# Fitting a nanobody to a ribonuclease P protein

Start with an arginine. It sits in a helix right after a lysine, offering a positive tip for a salt bridge and a long stem for other side chains to lean against. It belongs to our target, the ribonuclease P protein component from Alphaproteobacteria.

Here is the target: MIQRLKTRRQFLRVAAENRKWAAPGIVLQAAPQPSDDRTGDNGPRYGLTVSKRVGNAVTRNRARRRLRAVAEEILPTIASTEYDYVLIGRKGTPSRDFSALRKDLKTGLEKLGALRELNNDNDAPDRAH

And here is the starting nanobody, numbered sequentially along its chain: QVQLVESGGSLVQPGGSLRLSCAASGRTSNINSMGWFRQAPGKEREFVAAISLFLGDTNYADSAKGRFTLSRDNTKNTVYLQMNSLKPDDTAVYYCAASPLVFFGDDTEWYQYWGQGTQVTVSS

Structure prediction before any mutation:
């Protein structure tokens, strides 16, 4: 389980970076982790927001559970550890096919330049001769 | 920085209508939501309405629903508050606010930029 952003200050800091992508089931935001709040050994962190426009409390809770599930599956495996992320629910989040939510998040990471990269040449495999 | 300038505040009779405008200038690419708050004498600033400029969604306080309509000019960084069926209780200084959030909050702490306010007075 990866670390969560919880405070209003953290959400506002990520928003102020203005690095965002809107997919049908997820709006993704990213910002570099602050140097005085860095937990680099713990990897990426993320927050969730689902507005009242998504639906009633039951619908919003479903959206939160689905966003949490996709974030916990995908962020630890492919997301750059230098960033904090915010996933924002949309009207379609509660009902969108789950594999499409996965693609939404992966596409968002690609569009924001936040995919994890190989760290050095020593880890790169040799190509076939 | 972002500058917000309100206009349109006036004296109006009960039942009347008024249209407020808020123009944003400066580094407006950092703004993803805008809203209106109001403050009557001796009271705290309270939420009226907000719009996500990125997503297009709007939200209204209960006191504004059905009477006020928030809109934007797609070609300018300007939002409008159309206020109908005005009541004496609507008398306040109305403030425009802006935020980097792509969604909107109904609390002043979510907004980083504020205008200087425009007075609305509803009186016979």
């Amino acid at each position: 389980m990866i670390q969560r952003l919880k405070t209003r200050r953290q959400f506002l800091r990520v928003a102020a970076e203005n690095r965002k992508w809107a997919a049908p089931g997820i709006v993704l935001q990213a910002a570099p982790q602050p140097s005085d709040d860095r937990t680099g050994d713990n990897g990426p962190r993320y927050g969730l927001t689902v507005s009242k426009r998504v639906g009633n409390a039951v619908t919003r809770n479903r959206a939160r559970r689905r966003l949490r599930a996709v974030a916990e599956e995908i962020l630890p495996t492919i997301a750059s550890t230098e960033y904090d992320y915010v996933l924002i629910g949309r009207k379609g989040t509660p009902s969108r096919d789950f594999s499409a939510l996965r693609k939404d998040l992966k596409t968002g990471l690609e569009k924001l330049g936040a995919l994890r990269e190989l760290n050095n040449d020593n880890d790169a495999p040799d190509r076939a001769h | 920085q972002v500058q917000l300038v309100e206009s349109g505040g006036s004296l109006v009779q009960p039942g009347g209508s008024l249209r407020l405008s808020c123009a944003a200038s400066g580094r407006t690419s950092n703004i993803n939501s805008m809203g209106w708050f109001r403050q009557a004498p001796g009271k705290e600033r309270e939420f009226v309405a907000a719009i996500s400029l990125f997503l297009g969604d709007t939200n209204y306080a209960d006191s504004a629903k059905g009477r006020f309509t928030l809109s934007r000019d797609n070609t300018k960084n300007t939002v409008y508050l159309q206020m109908n069926s005005l009541k004496p209780d609507d008398t306040a200084v109305y403030y425009c606010a802006a935020s980097p959030l792509v969604f909107f909050g109904d609390d002043t702490e979510w907004y980083q930029y504020w205008g200087q306010g425009t007075q609305v007075t509803v009186s016979s």

That arginine is the target's R53, next to K52. Another helical stretch supplies R8, F11, L12, A15 and A16, strands supply K20, A22, V27, Q29, T49 and I88, and N18 and S51 lie in loops. The binder approaches N18 with CDR1, meets A22, V27 and R53 with CDR2, and spreads CDR3 from R8 across to T49.

All the structures and binding verdicts here are computed, and no experiment stands behind them. Each step makes one or more swaps in the binder and is compared with the current lead, the best design so far.

## The rim of the site and the L12 helix

Following S29G/L55Y/T58N/D106E, the binder is predicted to bind more weakly than the starting design. In CDR1, S29 has a backbone hydrogen bond to the target's N18. The other positions only brush the target: L55 near V27 and R90, T58 near R53, and D106 near K52. The variant has no reliable pose, so we cannot tell which swap matters, and we keep the starting design.

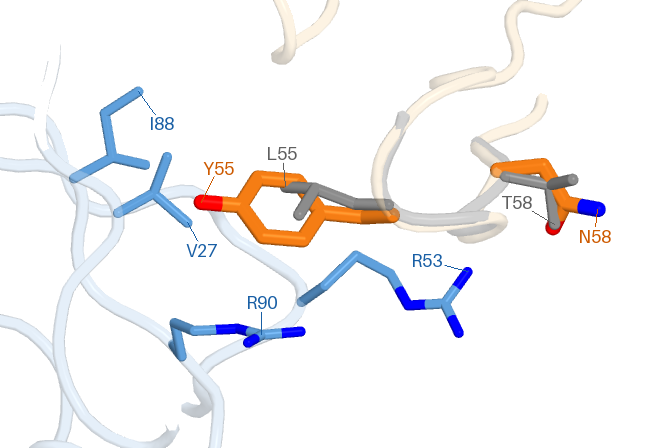
L55Y and T58N laid onto the starting pose near V27, R53, I88 and R90, with old side chains gray, new ones orange and target residues blue. Throughout, dashed lines are the polar contacts of just the one model drawn; the text counts only contacts that most of the models share.

My guess, from the prediction, is that Q112L strengthens binding. The glutamine in CDR3 hardly reaches the target's L12, whereas leucine settles against it. Covering one greasy side chain with another probably explains the gain, which comes even though the binder's F54 loses contact with V27. This becomes the current lead.

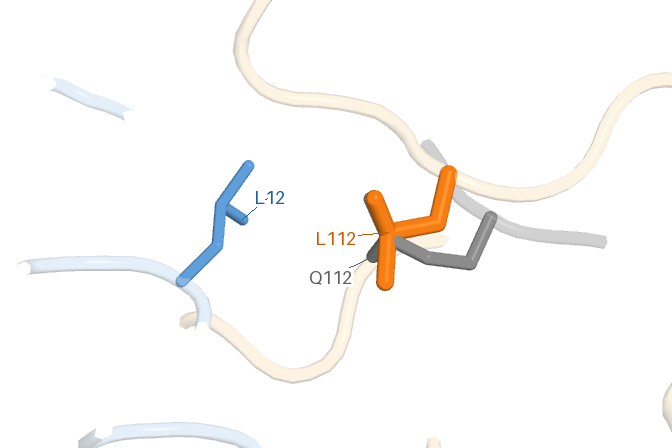
Q112L beside the target's L12.

It seems that the D106K/L112S variant binds less strongly than the current lead, as modelled. In the lead, D106 forms a salt bridge with the target's K52 and L112 covers L12. The swaps put a positive charge opposite a lysine and a small polar group opposite a leucine. Either could hurt, and with no dependable pose to inspect, we set both aside.

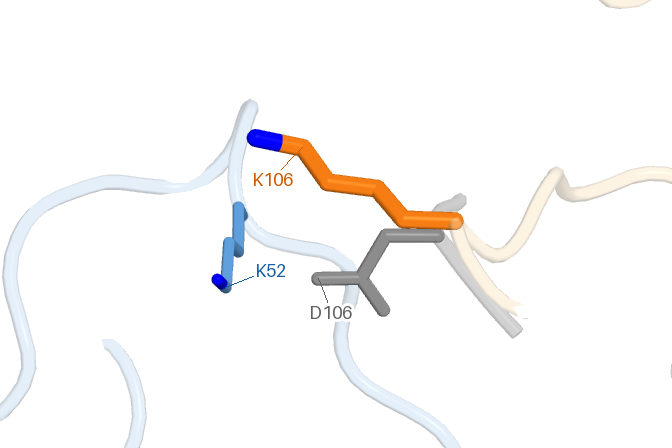
D106K beside the target's K52.

Following L101F/L112R, predicted binding is weaker. The binder's L101 lies against the target's L12 and A15. Phenylalanine keeps A15 but leaves L12 for T49, V86 and I88, while R112 merely grazes L12, R13 and A16. The binder's F54 and F103 pick up W21 and I88, respectively, yet the lead stands. I infer that these new contacts do not pay for uncovering L12.

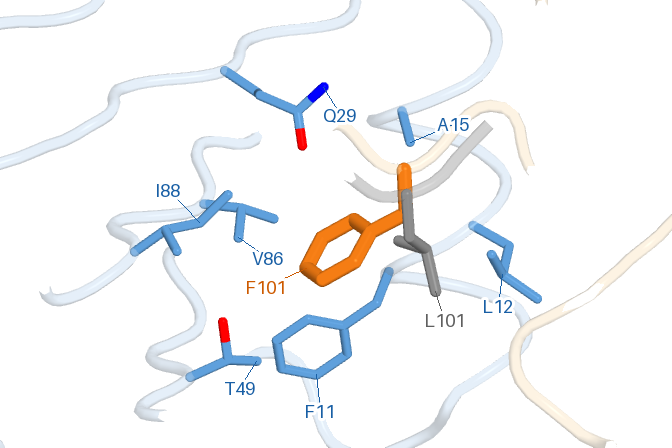
L101F among the target's F11, L12, A15, T49, V86 and I88.

My reading of the prediction is that P100V/D106E strengthens binding. Valine keeps the proline's contacts with the target's A15 and A16, though not with L12. The longer E106 keeps the salt bridge to K52 and also rests along that lysine. Elsewhere, the binder's N30 gains a hydrogen bond and close contact with N18, and N59 meets R53. We cannot divide the credit, and both swaps go forward.

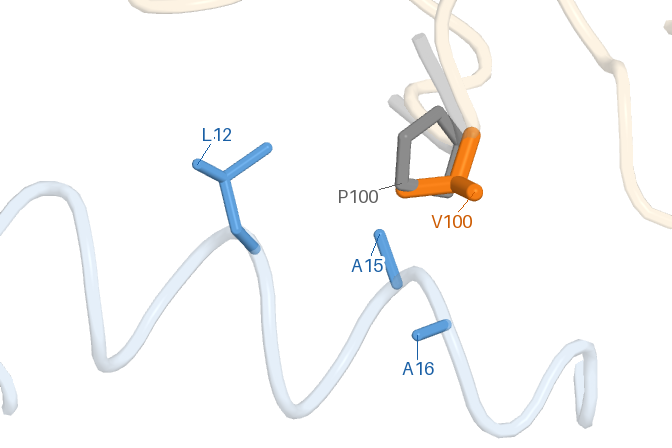
P100V beside the target's L12, A15 and A16.

## CDR1, CDR2 and the R8 end

It seems that the F54M/N59Q variant is much weaker than the current lead in predicted binding. Both positions are in CDR2, where F54 rests on the target's K20 and A22, and N59 on R53. A flexible methionine may be a poor substitute for a flat ring, but the model cannot place this variant with confidence, and glutamine could be responsible too. The lead is unchanged.

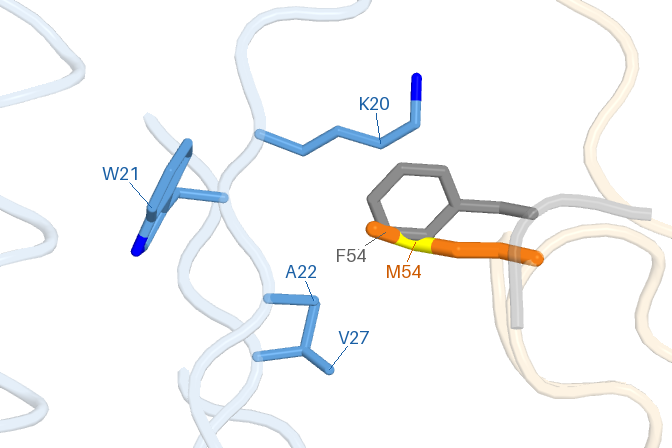
F54M near the target's K20, W21, A22 and V27.

Following N30W/D57S, the binder is expected to bind far more weakly. In CDR1, N30 hydrogen-bonds to the target's N18 and to the backbone of A16, while tryptophan only skims those residues. S57 actually sits closer against R53 than D57 does, and the binder's L101 gains A15. The lost hydrogen bonds look the likelier cause, although removing a negative charge near R53 may contribute. We keep neither swap.

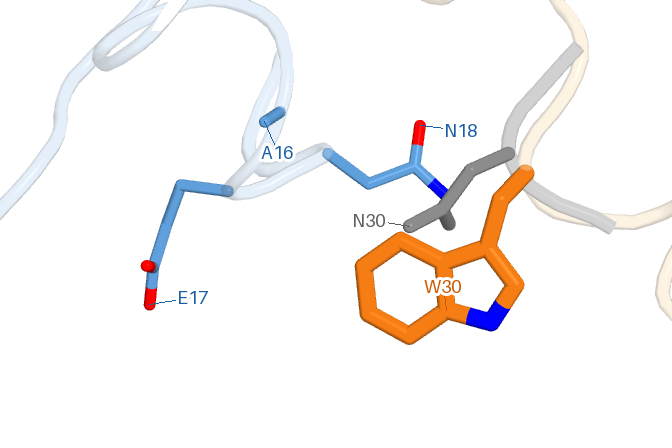
N30W beside the target's A16, E17 and N18.

My guess, going by the model, is that L55D/E109K weakens binding greatly. In the current lead, L55 touches the target's V27, and E109 in CDR3 lies along R8 and forms a salt bridge with it. One swap brings a charge to a hydrophobic contact, and the other turns attraction into likely repulsion. No trustworthy pose emerges, and the pair is dropped.

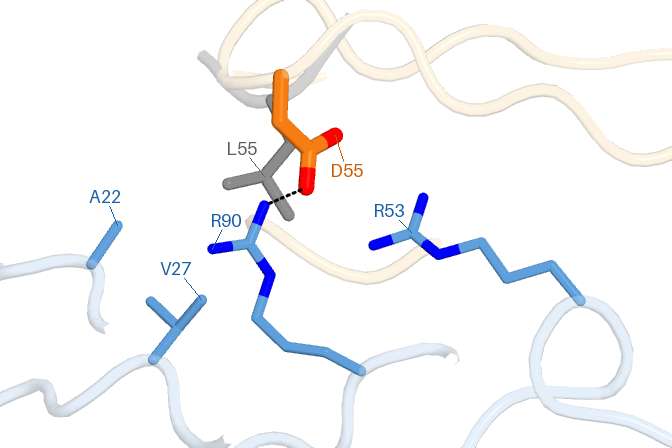
L55D near the target's A22, V27, R53 and R90.

It seems that the V100I/D107N variant has lower predicted affinity than the current lead. Isoleucine meets the target's A15 and A16 just as valine does. Neutral N107 gives up the aspartate's salt bridge to R8 and finds no lasting partner, and the binder's W110 slips off F11. Those losses together may explain the result, though the extra bulk at 100 is not cleared. We stay with the lead.

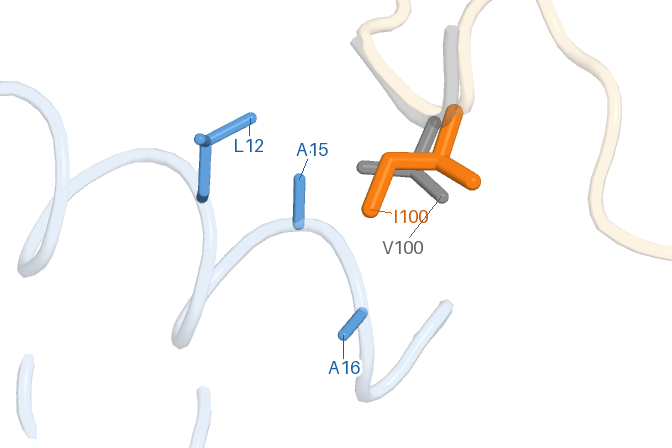
V100I beside the target's L12, A15 and A16.

## The middle of CDR3 and the strand surface

Following S29D/N30F/F103L/E109Y, modelled binding is far weaker. S29 is only a glancing neighbor of the target's N18, but the other swaps disturb real contacts. N30 loses the amide that bonds to A16 and N18, F103 loses the ring lying on T49 and I88, and E109 loses the charge that pairs with R8. The pose is too uncertain to single out a cause, and nothing carries forward.

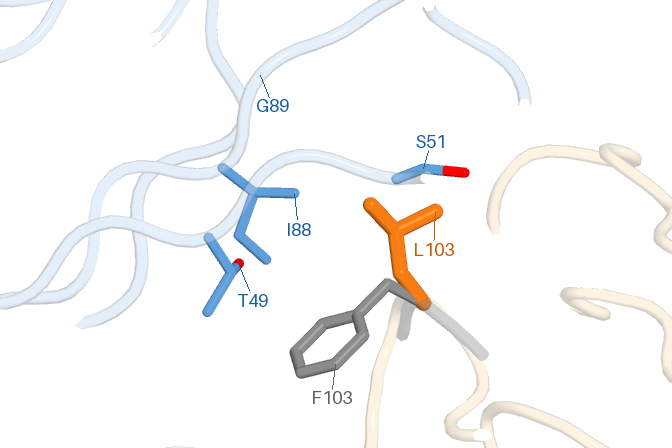
F103L near the target's T49, S51, I88 and G89.

My guess from the computed result is that V102P/F103R sharply weakens binding. In the lead, V102 leans on the target's K20, and F103 on T49 and I88. Proline restricts the loop's backbone, while arginine brings a positive charge to an already basic site. The variant finds no convincing placement, so either remains a suspect and the lead holds.

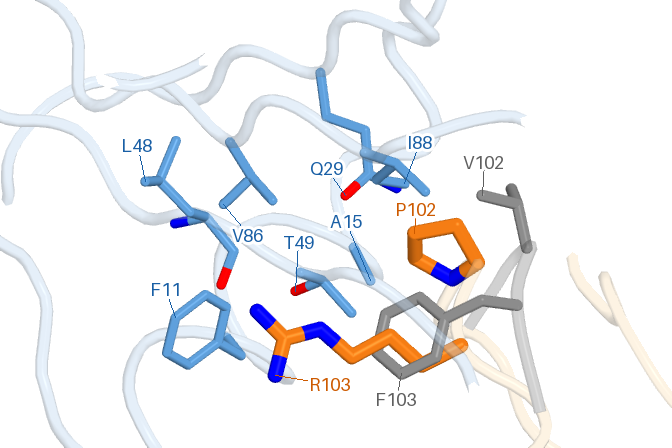
V102P and F103R laid onto the lead's pose near the target's F11, A15, Q29, T49 and I88.

It seems that the D57S/F103R variant also binds far less strongly than the current lead in the prediction. D57 only lightly touches the target's R53, and F103 again gives up its ring over T49 and I88. Once more the pose is unresolved. Both swaps make the binder more positive, and their shared F103R links this loss to the previous one, though it is never tested alone. We discard the pair.

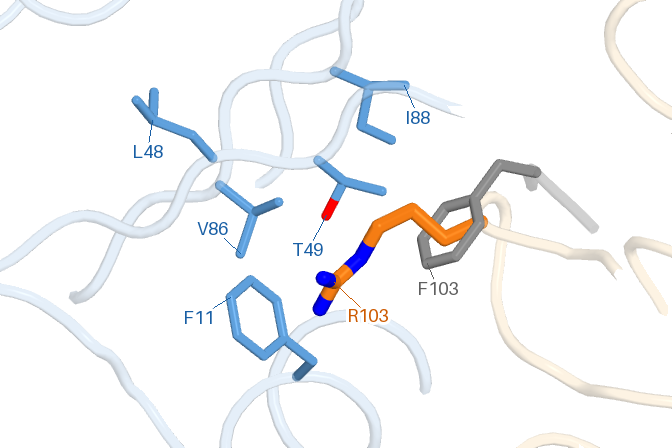
F103R laid onto the lead's pose near the target's F11, L48, T49, V86 and I88.

Following V100G/L101E, the binder is predicted to bind much more weakly. These CDR3 neighbors cover a nonpolar face of the target's helix, V100 over A15 and A16 and L101 over L12. Glycine removes a side chain and loosens the backbone, and glutamate sets a charge against leucine. That mismatch is a plausible cause, but we have no secure pose to check. The lead stays.

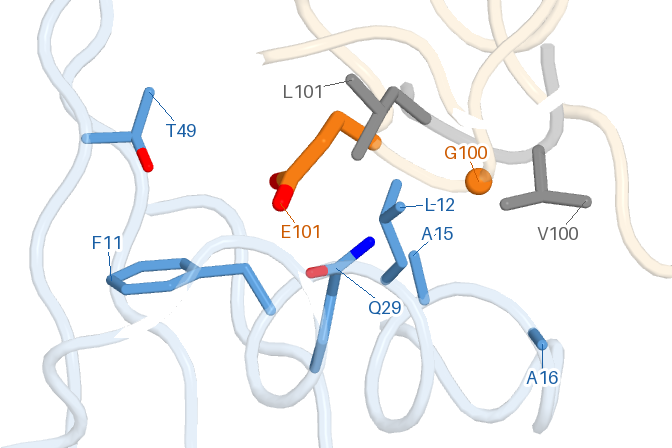
V100G and L101E near the target's F11, L12, A15, A16, Q29 and T49.

My reading of the model is that S99T/V102P/F103E/F104W strengthens binding greatly. T99, like the serine, scarcely meets the target's L12, and P102 moves from K20 to Q29 and I88. E103 gives up T49 but keeps I88, lies against S51 with a hydrogen bond, and forms a salt bridge with R53. W104 extends the phenylalanine's contact with R53 to S51, while the binder's N59 lets go of R53.

All these swaps enter the current lead. I suspect the acid and the larger ring suit this polar, basic patch, though neither is isolated. Notice that V102P appears in both a large loss and a large gain, which points further toward F103R as the earlier trouble.

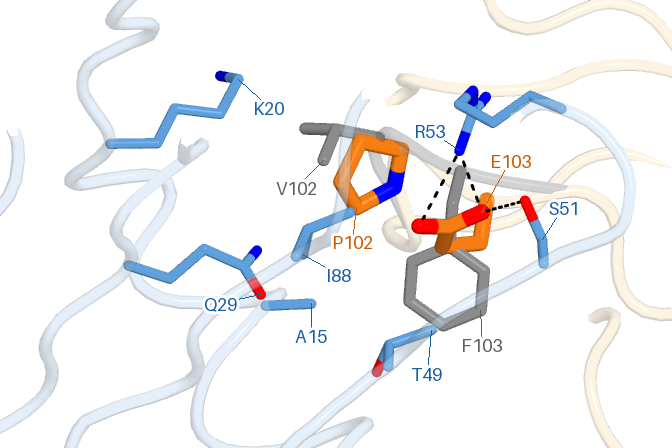
V102P and F103E among the target's K20, Q29, T49, S51, R53 and I88.

## The loops around R53 and A16

It seems that the S33T/G105T variant binds more strongly than the current lead, as computed. Neither position, in CDR1 or CDR3, holds a steady target contact before or after, so direct contacts do not explain it. The threonines may shape the loops: the binder's E103 now lies against R53, and E109 adds a backbone hydrogen bond to R8. D107 loses its salt bridge to R8, so that bridge appears dispensable here. We keep both swaps.

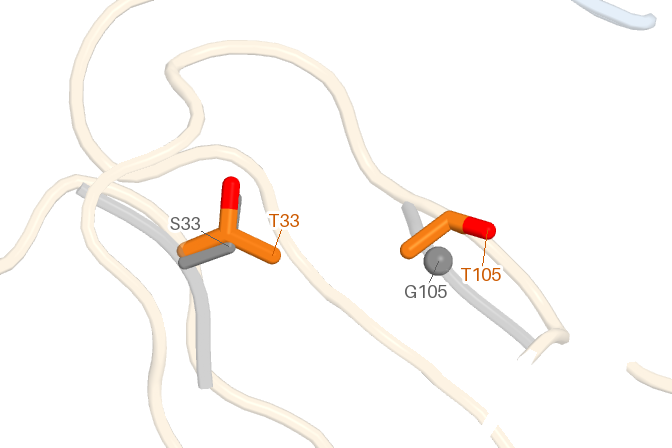
S33T and G105T, with no target residue close enough to be drawn.

Following N30L/F54L, predicted binding falls steeply. Leucine at 30 cannot make the asparagine's hydrogen bond to the target's A16 backbone, and it drifts from N18. Leucine at 54 keeps K20 but loses A22 and V27. The binder's N32 and P102 also release K20, and E103 no longer rests against R53. Both leucines look like poor replacements, and the lead is retained.

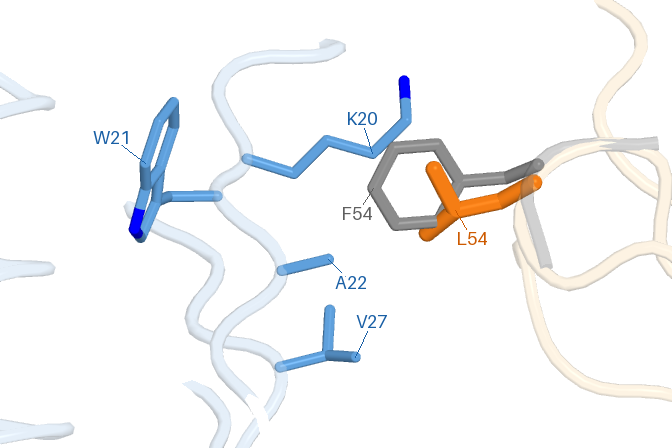
F54L near the target's K20, W21, A22 and V27.

My guess, on the model's evidence, is that D57E/E103A/W104P/T108E weakens binding. E57 extends the aspartate's salt bridge with the target's R53 to R90, and position 108 stays out of steady contact. But A103 loses the bonds to S51 and R53, and P104 keeps R53 while giving up S51 and K52.

Other binder residues shift too: L55, N59 and E106 gain contacts, while N32, F54 and L101 lose hold of K20, V27 and L12, respectively. An added salt bridge apparently cannot make up for the losses, and we pass on this variant.

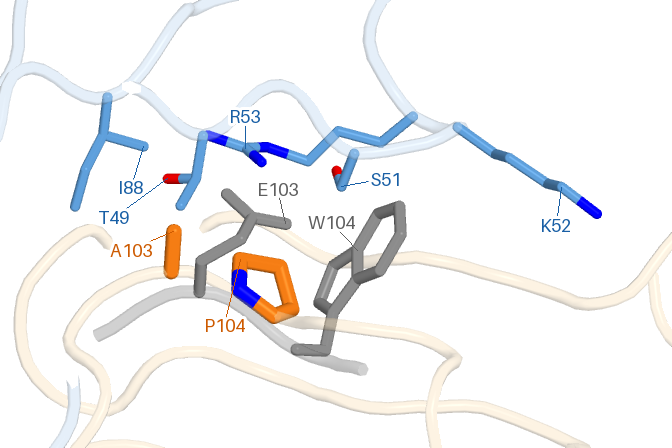
E103A and W104P near the target's T49, S51, K52, R53 and I88.

It seems that the L55P/V100L variant has far lower predicted affinity than the current lead. L55 now only brushes the target's V27, R53 and R90, but proline could distort CDR2. Leucine may be too long for valine's place over A15 and A16. With no well-defined pose, both ideas remain conjecture, and neither swap is kept.

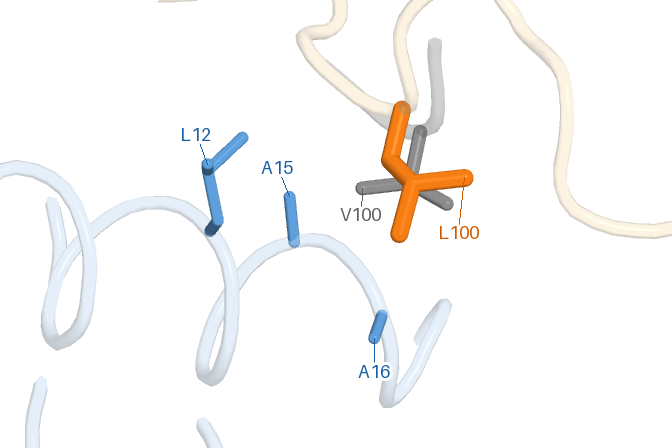
V100L beside the target's L12, A15 and A16.

## What this target wants

The best design overall carries S33T/S99T/P100V/V102P/F103E/F104W/G105T/D106E/Q112L. It has a confidently modelled interface and is predicted to bind far better than the start.

Here is its sequence: QVQLVESGGSLVQPGGSLRLSCAASGRTSNINTMGWFRQAPGKEREFVAAISLFLGDTNYADSAKGRFTLSRDNTKNTVYLQMNSLKPDDTAVYYCAATVLPEWTEDTEWYLYWGQGTQVTVSS

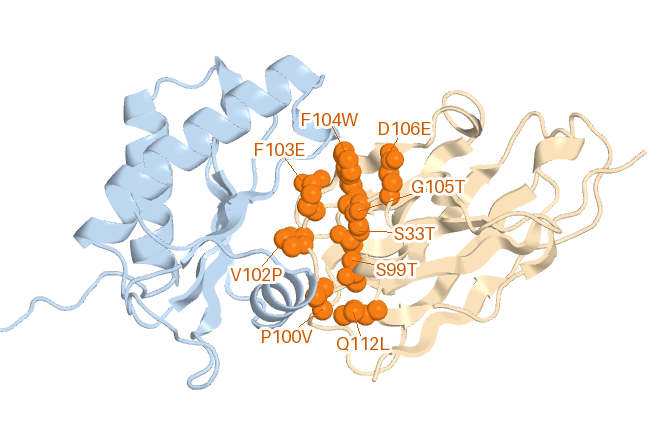
The whole final complex, with the target pale blue, the binder pale orange and side chains that differ from the start as orange spheres.

The predictions favor a binder that covers the target's nonpolar patches and meets its positive charges with acids. On the helix, that means compact V100 over A15 and A16, with L101, W110 and L112 around L12. The leucine at 112 is the only gain traced to a single swap. On the strands, it means aromatic F54 over K20, A22 and V27, and P102 against K20, Q29 and I88.

At the basic edges, the favored binder residues are E109 for R8, E106 for K52, and D57 and E103 for R53. E103 also bonds to S51, and the broad ring of W104 spans S51 to R53. In CDR1, small polar S29, N30 and N32 supply hydrogen bonds around N18, the A16 backbone and K20. Threonines at 33 and 105 seem to help indirectly.

Most of the warnings come from combined swaps, so hold them loosely. The predictions argue against positive charges at binder positions 103, 106 and 109, polar or charged side chains at 101 and 112, hydrophobic replacements for N30, loss of the ring at 54, and either removing or enlarging the side chain of V100.